# Design review: a minibinder for 5-formyltetrahydrofolate cyclo-ligase

The starting design is a 63-residue minibinder, two helices joined by a loop, set against 5-formyltetrahydrofolate cyclo-ligase from Eubacteriales.

Target sequence: MMDKTEIKKNLRREIKSRIEYLEDSYCQKASEIICDRVIAEPAYQTAETVFCFVGTKGEPDTAKILQEALDAGKRVGVPLCISDGVMEVRQIEDLTKDLKPGVFGILEPSPGLPIIKADEIDFAVLPCVTCDHQGNRLGHGKGYYDRFLKETKFPTCMICFEKLISGNIPMDDHDQKADSVITDAE

Starting binder: NKEEIKKQLEFVEEIFKEASAILHDIFYFSGGDDEEEEKIEAELVKINEKLKKEIEKLEKQLQ

This is the structural model for those sequences.
């Protein structure tokens, strides 16, 4: 029987392989479906301050969520990782001017932009490497979201391509579940 | 001259993209429990910080 660390490693390797075989056309269509479903959520619609990541390879493209939130006059926060395990949420107003590639190649906000405190967030869209439909998630290996979410109370919505959904995700004590999961499932 | 600056910017951007791809894979798919991988990550982060600053410098020279 493998321990949780080895199970997580094997799962990450399997998901990486699945990502390599995803067609661009699938990812584009699935991203639009997922974004439309997130935008339709009552918790999103009533939120004044939304925290949403900027999607990268293997994740849904979140640009539509981010832009719709800005167009609706919401405060929009995006993640900035500032040290090992520490994540800040910075307010953006413009997707092109306020986001630049960081050292990991992920678009990130300028460090001088206003900080949004965790208790000001009304709704969050979460990334994952994979998840199940019950809100269990395998996050990125540094634990940024697990630490950030540890004592928060706002609704969380995890998004994931249906083709990347997994079963039997191992959860450690410090791993945080999401309140809901949205995929492109029919 | 601006043509030389544009060529330098393209070169630096290409290296930055390649190093970023390696860092992205470590960030997303590493379990964070390999000491050698962490050392490689730390060195590549330092390199990419320098490249990011050089890109900003070259972009300003083109304004």
């Amino acid at each position: 029987m493998m321990d949780k660390t080895e199970i997580k490693k094997n799962l990450r390797r399997e998901i990486k392989s699945r990502i390599e075989y995803l067609e661009d056309s699938y990812c584009q269509k699935a991203s639009e479906i997922i974004c439309d479903r997130v935008i339709a959520e009552p918790a999103y619609q009533t939120a004044e301050t939304v925290f949403c990541f900027v999607g990268t390879k293997g994740e849904p493209d979140t640009a539509k969520i981010l832009q719709e939130a800005l167009d609706a006059g919401k405060r929009v926060g995006v993640p900035l990782c500032i040290s090992d395990g520490v994540m800040e949420v910075r307010q953006i107003e413009d997707l092109t001017k306020d986001l630049k590639p960081g050292v990991f190649g992920i678009l990130e906000p300028s460090p001088g932009l206003p900080i949004i405190k965790a208790d000001e967030i009304d709704f969050a869209v979460l990334p994952c490497v994979t998840c199940d439909h019950q809100g269990n998630r395998l996050g990125h290996g540094k634990g940024y979201y697990d630490r950030f979410l540890k004592e928060t109370k706002f609704p969380t919505c995890m998004i994931c391509f249906e083709k990347l959904i997994s079963g039997n995700i191992p959860m450690d004590d410090h791993d945080q579940k999401a309140d809901s999961v949205i995929t492109d499932a029919e | 001259n601006k043509e030389e600056i544009k060529k330098q910017l393209e070169f630096v951007e290409e290296i930055f993209k390649e190093a970023s791809a390696i860092l992205h894979d470590i960030f997303y798919f590493s379990g964070g429990d390999d000491e050698e991988e962490e050392k490689i990550e730390a060195e590549l982060v330092k390199i990419n910080e320098k490249l990011k600053k050089e890109i900003e410098k070259l972009e300003k020279q083109l304004q």

On the binder's first helix, Phe16 and Leu23 cover the target's Pro101, Val103 and Phe104, while Phe27 lies against Phe104, Ile106, His140, Lys142 and Tyr144. The second helix meets the same Val103–Phe104 loop through binder Glu41, Val45 and Asn48. Salt bridges join binder Asp25, Glu41 and Lys52 to target Lys16, Lys142 and Glu108, respectively.

All structures and outcomes here are computed by comparing predicted complexes, and none is measured. Each mutant is built on, and judged against, the best design so far, called the incumbent. Mutations always refer to the binder.

## 1. A19V and G32P

The affinity prediction for the A19V, G32P mutant comes back flat, so the incumbent stays. Position 19, in the first helix, makes no lasting target contact as alanine or valine. Proline should stiffen the loop at 32, but it only grazes target Gly141.

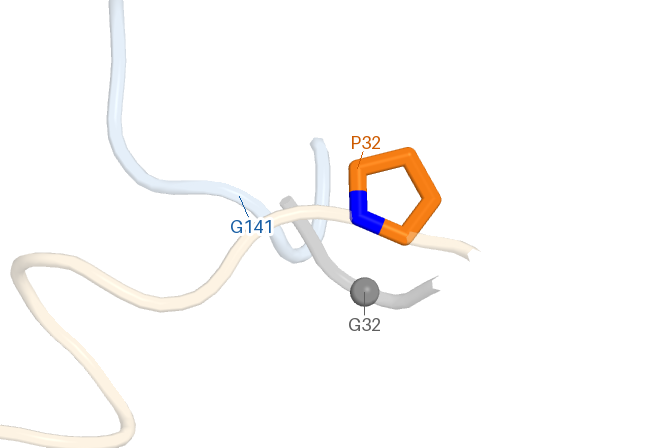
G32P beside target Gly141, with the old side chain gray, the new one orange and target residues blue. Throughout, dashed lines are the polar contacts of just the one model drawn; the text follows the consensus of the predictions, so the two can differ.

## 2. E10A, Y28T and E54R

With E10A, Y28T and E54R, the binder is predicted to hold about as tightly as the incumbent, which remains. Binder Tyr28 hydrogen-bonds to target Glu59 and rests against His140. The smaller threonine gives up Glu59, keeps His140 and gains a backbone hydrogen bond to target Arg12, possibly an even trade. Positions 10 and 54 stay off the interface.

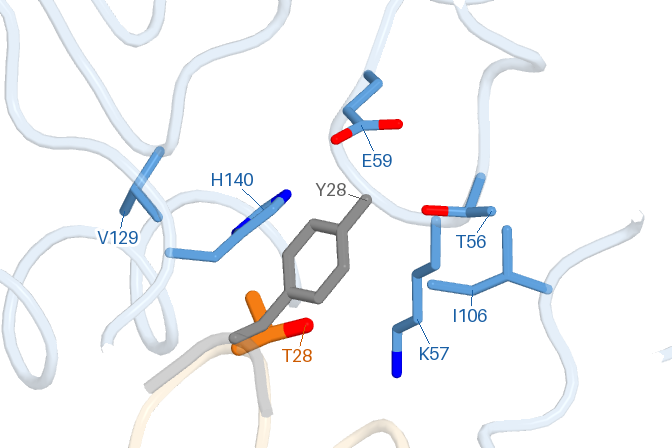
Y28T among target Thr56, Glu59, Ile106 and His140.

## 3. F27R and E41Q

F27R with E41Q looks neutral for predicted binding and is not kept. Arg27 retains only target Phe104 from the phenylalanine's broad set of neighbors, and adds Cys81. Uncharged Gln41 still meets Phe104, while binder Glu38 takes over the salt bridge to Lys142. That replacement may cushion the change, but with the binder's His24 hydrogen bond and Lys52 salt bridge also gone, the contacts do not fully explain the tie.

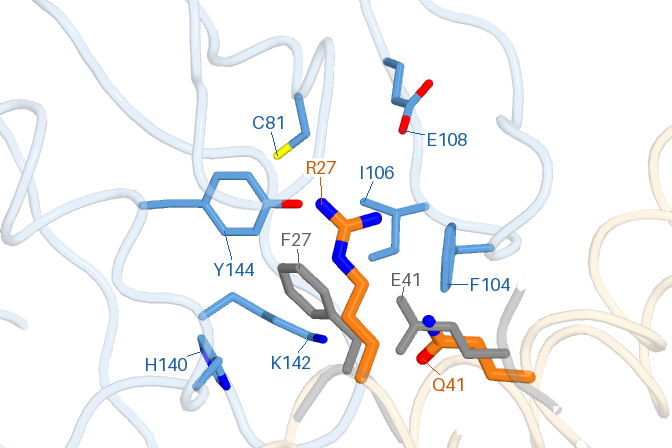
F27R and E41Q near target Cys81, Phe104, Ile106 and Lys142.

## 4. V12I, G31S and N48G

By the model's reckoning, the V12I, G31S, N48G mutant is a stronger binder, and it becomes the incumbent. Ser31 gives the loop a contact with target Lys9. In the second helix, Gly48 gives up the asparagine's hydrogen bond to the backbone of target Val103, but binder Ser20 now makes one, and Leu23 also reaches Val103. Removing the side chain may let that target loop settle toward the first helix. Ile12 stays clear of the target, and no single mutation can take the credit.

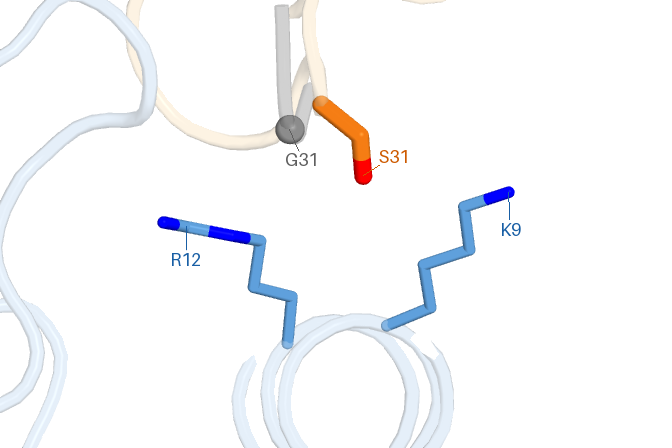
G31S near target Lys9 and Arg12.

## 5. L23S, E41R and K52S

Following L23S, E41R and K52S, the target is expected to be bound far more weakly, and the mutant is dropped. The model cannot place it reliably, so only the old contacts offer clues. Serine removes the hydrophobic cover over target Val103 and Phe104, Arg41 puts a positive charge where a glutamate paired with Lys142, and Ser52 cannot form the salt bridge to Glu108. Any of these could contribute.

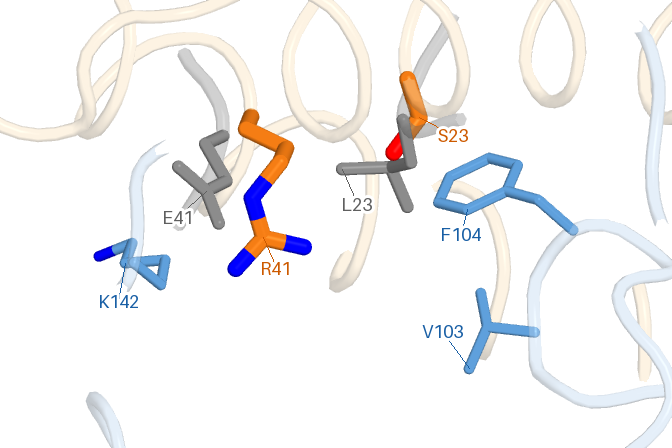
E41R and L23S with target Val103, Phe104 and Lys142.

## 6. E38M

For E38M, computed affinity is essentially unchanged, and the incumbent stands. Glu38, in the binder's second helix, has no persistent target contact, and methionine just brushes target Lys142. Little appears to be lost or gained.

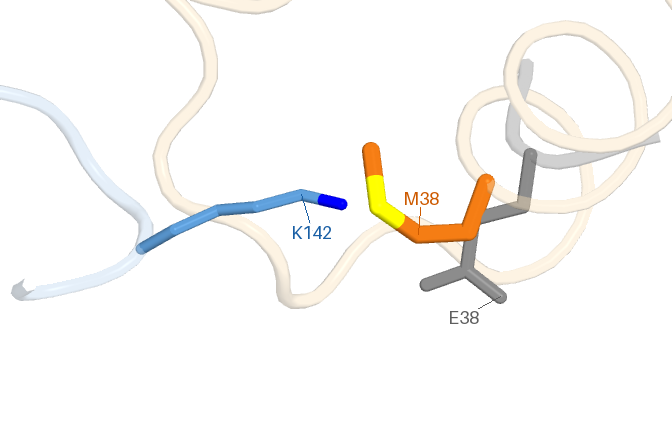
E38M beside target Lys142.

## 7. L23M

With L23M, the binder is predicted to grip less tightly, so leucine stays. The mutant has no trustworthy docked position. Methionine is still hydrophobic, but it is longer, unbranched and more flexible. This lone mutation suggests that target Val103 and Phe104 favor leucine's shape as well as its greasiness.

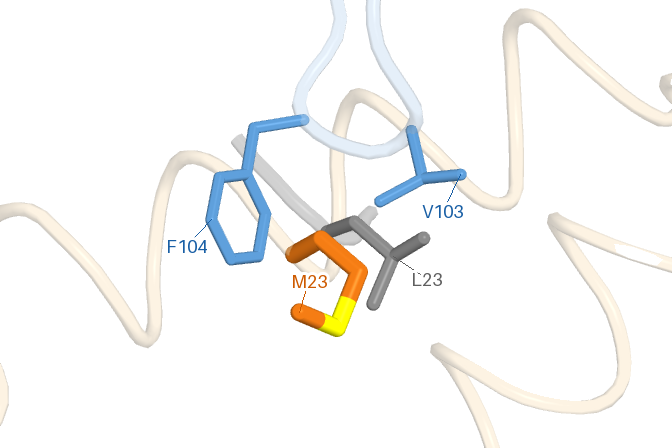
L23M next to target Val103 and Phe104.

## 8. K46P

K46P seems to help predicted binding and is carried forward. Neither residue engages the target, although binder Phe27 regains a contact with target Lys142 that lapsed in mutant 4. Proline tends to bend or break a helix, so it may shift how the second helix sits. The contacts alone do not explain the gain.

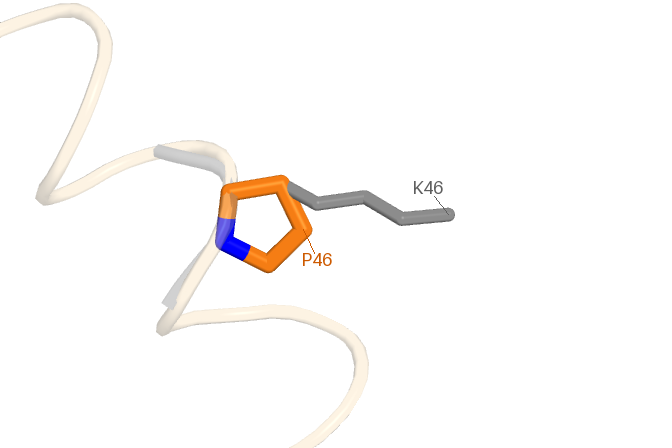
K46P, with no target residue close enough to draw.

## 9. I22P and E38M

The model rates the I22P, E38M mutant a stronger binder, and it takes over as incumbent. Neither position holds a target contact, but binder Phe16 now reaches target Gly102, and His24 reaches Gly105. A proline in the first helix may adjust its fit along this stretch. The earlier neutral result for E38M hints that I22P matters more, though that test used a different background.

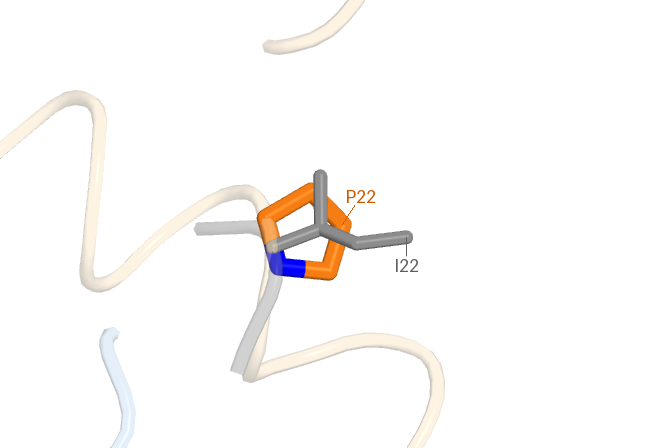
I22P, with no target residue near enough to show.

## 10. A19V and Y28T

After A19V and Y28T, the target is predicted to be bound better, and both are kept. Binder Tyr28 lies against target Thr56, Glu59, Ile106 and His140, whereas threonine only skims Arg12, Val129, His140 and Gly141. Val19 stays off the target, and binder His24 loses its Gly105 contact. Thinner contacts do not account for an improvement. Both mutations appeared in neutral mutants earlier, so their pairing or the newer background may matter.

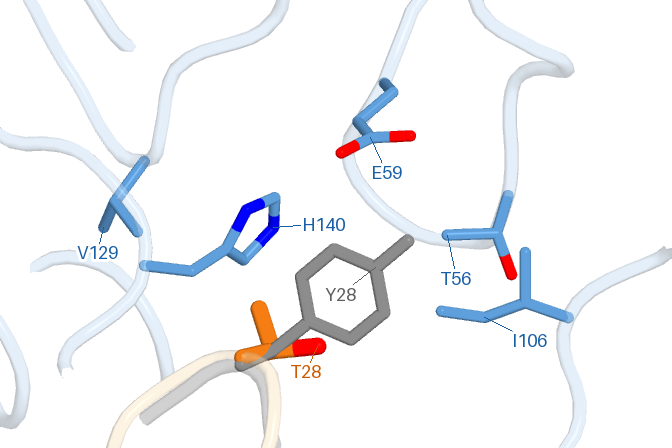
Y28T with target Thr56, Glu59, Ile106, Val129 and His140.

## 11. S20N and V45A

Predicted affinity for the S20N, V45A mutant falls sharply, and it is set aside. Asn20 loses the serine's hydrogen bond to the target's Val103 backbone and leans on Gly105 instead. Ala45 no longer reaches Phe104 and only grazes Val103, while binder Phe16 loses Gly102. Both helices seem to loosen their hold on the same target loop.

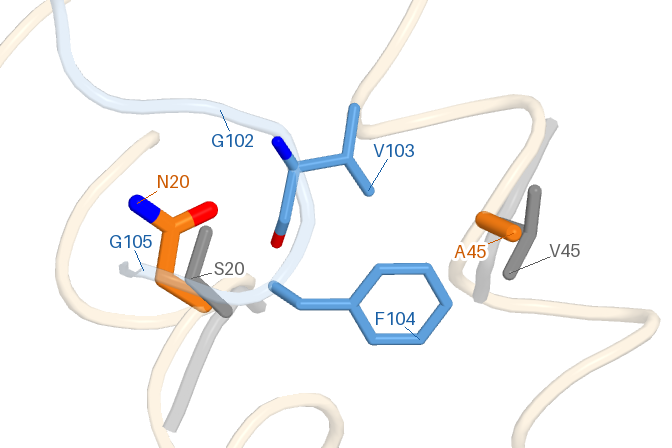
S20N and V45A along target Gly102, Val103, Phe104 and Gly105.

## 12. S30V, D34E and K39A

With S30V, D34E and K39A, the binder is expected to hold less tightly, so the incumbent remains. Val30 loses the backbone-to-backbone hydrogen bond that serine makes with target Gly141, perhaps because a branched side chain reshapes the loop. Glu34 makes only glancing contact with target Lys9, and position 39 makes none. The binder also loses its Ser20 hydrogen bond and the salt bridges from Asp25 to Lys16 and Asp33 to Lys9, suggesting a wider shift.

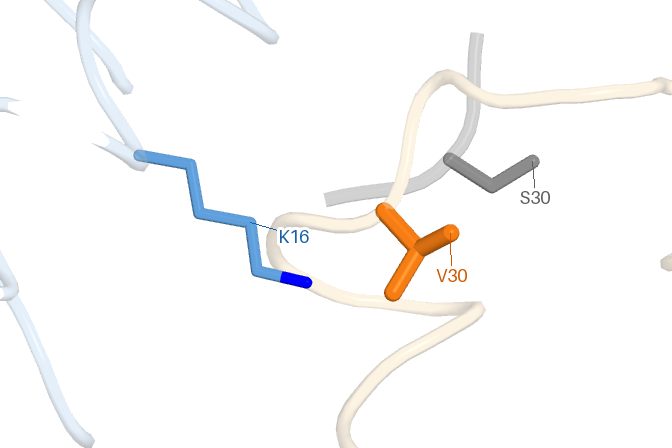
S30V near target Lys16, with the old binder overlaid on the new pose.

## 13. D33A, E49Y and E59K

D33A, E49Y and E59K together do severe harm to predicted binding and are discarded. No dependable pose emerges. Ala33 cannot keep the salt bridge to target Lys9, and Tyr49 brings a bulky ring where glutamate rests on Val103. The charge reversal at binder position 59 falls near target Lys100, which could repel it. Their separate effects are unknown.

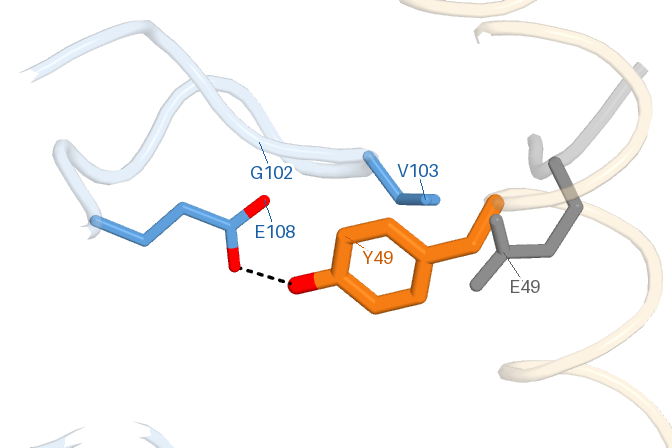
E49Y near target Gly102, Val103 and Glu108.

## 14. E14K

The model finds the E14K mutant about as good a binder as the incumbent, which stays. This first-helix position makes no sustained target contact with either charge, probably explaining the tolerance.

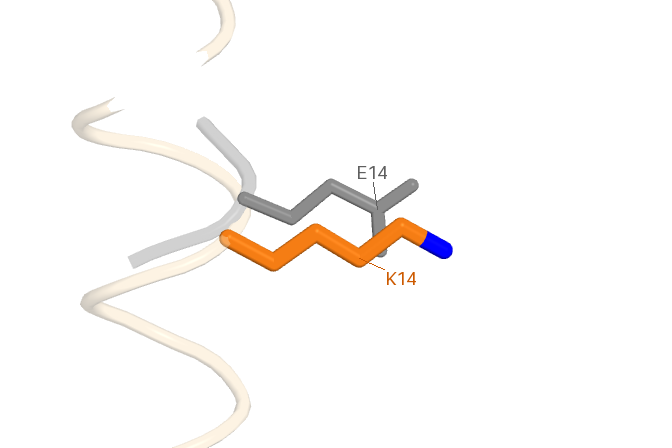
E14K, with no target residue within drawing range.

## 15. H24S and D33W

Following H24S and D33W, the target is predicted to be bound less well, and neither is kept. Ser24 preserves the hydrogen bond to the target's Phe104 backbone but loses the histidine's contact with Thr56. Trp33 gives up the Lys9 salt bridge and finds no new partner. Every mutant that has broken this bridge has fared worse, though always with other changes present.

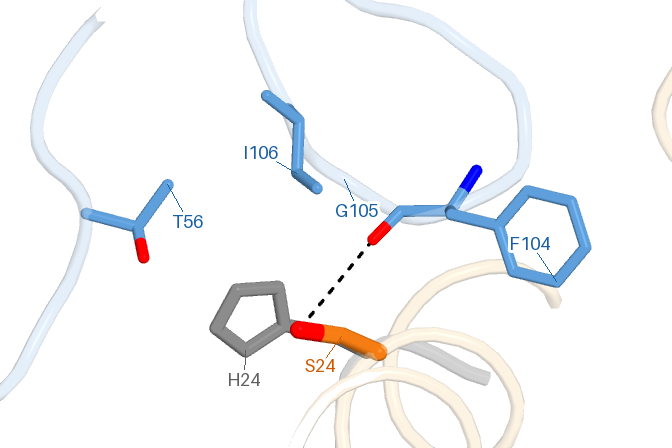
H24S with target Thr56, Phe104, Gly105 and Ile106.

## 16. F27L, E41V and E49M

Computed affinity goes down for the F27L, E41V, E49M mutant, leaving the incumbent in place. Leu27 keeps target Phe104 and Ile106 but loses Cys81, His140 and Tyr144. Val41 cannot pair with Lys142, and it and Met49 only skim Phe104 and Val103, respectively. Binder Thr28 and Phe29 pick up contacts, but the Ser20 hydrogen bond and Asp25 salt bridge go. Mutant 3 tolerated changes at 27 and 41, so these particular replacements, or E49M, may be responsible.

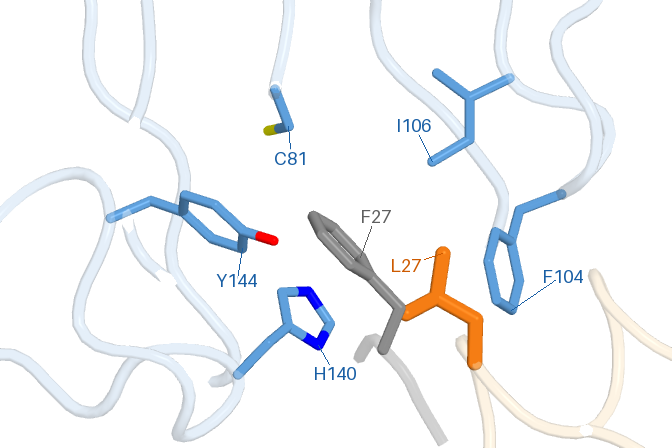
F27L among target Cys81, Phe104, Ile106, His140 and Tyr144.

## 17. G32P, K39A and I40L

With G32P, K39A and I40L, the binder is predicted to hold more tightly, and all three are adopted. Pro32 lightly touches target Gly141, while Ala39 and Leu40 stay off the interface. Binder Asp34 gains a salt bridge to target Lys9, perhaps helped by a stiffer loop, even as the Ser20 hydrogen bond disappears. G32P and K39A appeared earlier in mutants that brought no gain, so the credit stays with the combination.

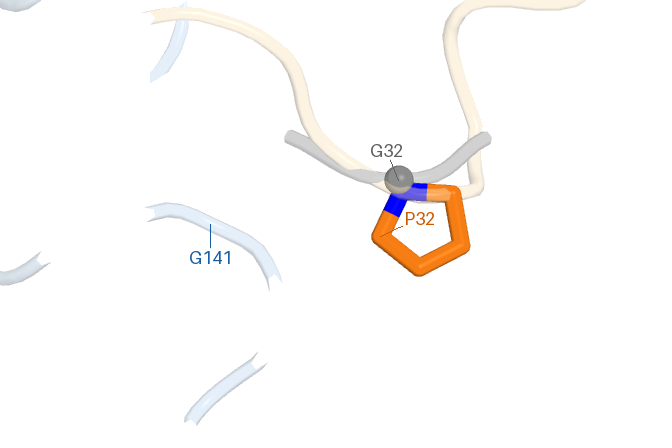
G32P next to target Gly141.

## The best design and what the target wants

Mutant 17 is the best overall, with a confidently modelled interface and predicted binding far better than the start. It carries V12I, A19V, I22P, Y28T, G31S, G32P, E38M, K39A, I40L, K46P and N48G.

Final binder: NKEEIKKQLEFIEEIFKEVSAPLHDIFTFSSPDDEEEMALEAELVPIGEKLKKEIEKLEKQLQ

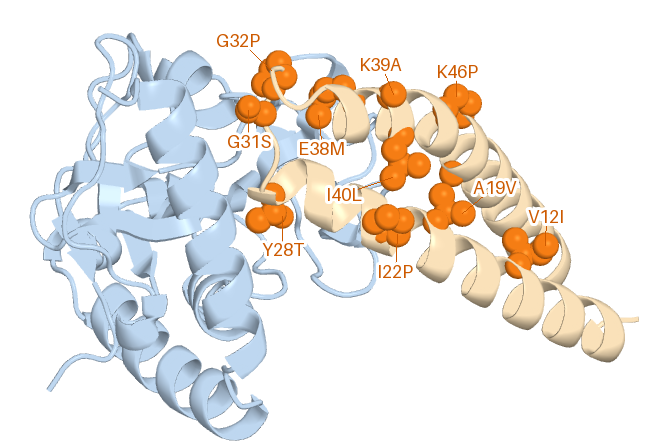
The final complex, with the target pale blue, the binder pale orange and side chains that differ from the start as orange spheres.

The predictions favor close hydrophobic cover of the target's Pro101–Phe104 stretch by binder Phe16, Leu23 and Val45, with the clearest evidence for leucine at 23. Binder His24 adds a hydrogen bond to the Phe104 backbone, and Glu49 rests on Val103. Phenylalanine at 27 makes the broadest contact, reaching target His140 and Tyr144, although arginine is tolerated in one mutant. Small threonine suffices at 28, beside binder Phe29, which meets target Lys16, Ile19 and Val129.

Around this core, the predictions favor complementary charge: a binder loop aspartate for target Lys9, Asp25 for Lys16, an acid at 41 or nearby for Lys142, and Lys52 for Glu108. The prolines at 22 and 46 accompany gains without touching the target, and may suit only this scaffold.

On the same predicted evidence, avoid replacing binder Leu23, even with methionine. Be wary, too, of shrinking Val45, putting valine at 30, removing the acid at 33 or facing a target lysine with a positive charge, though each of these is tested only alongside other mutations.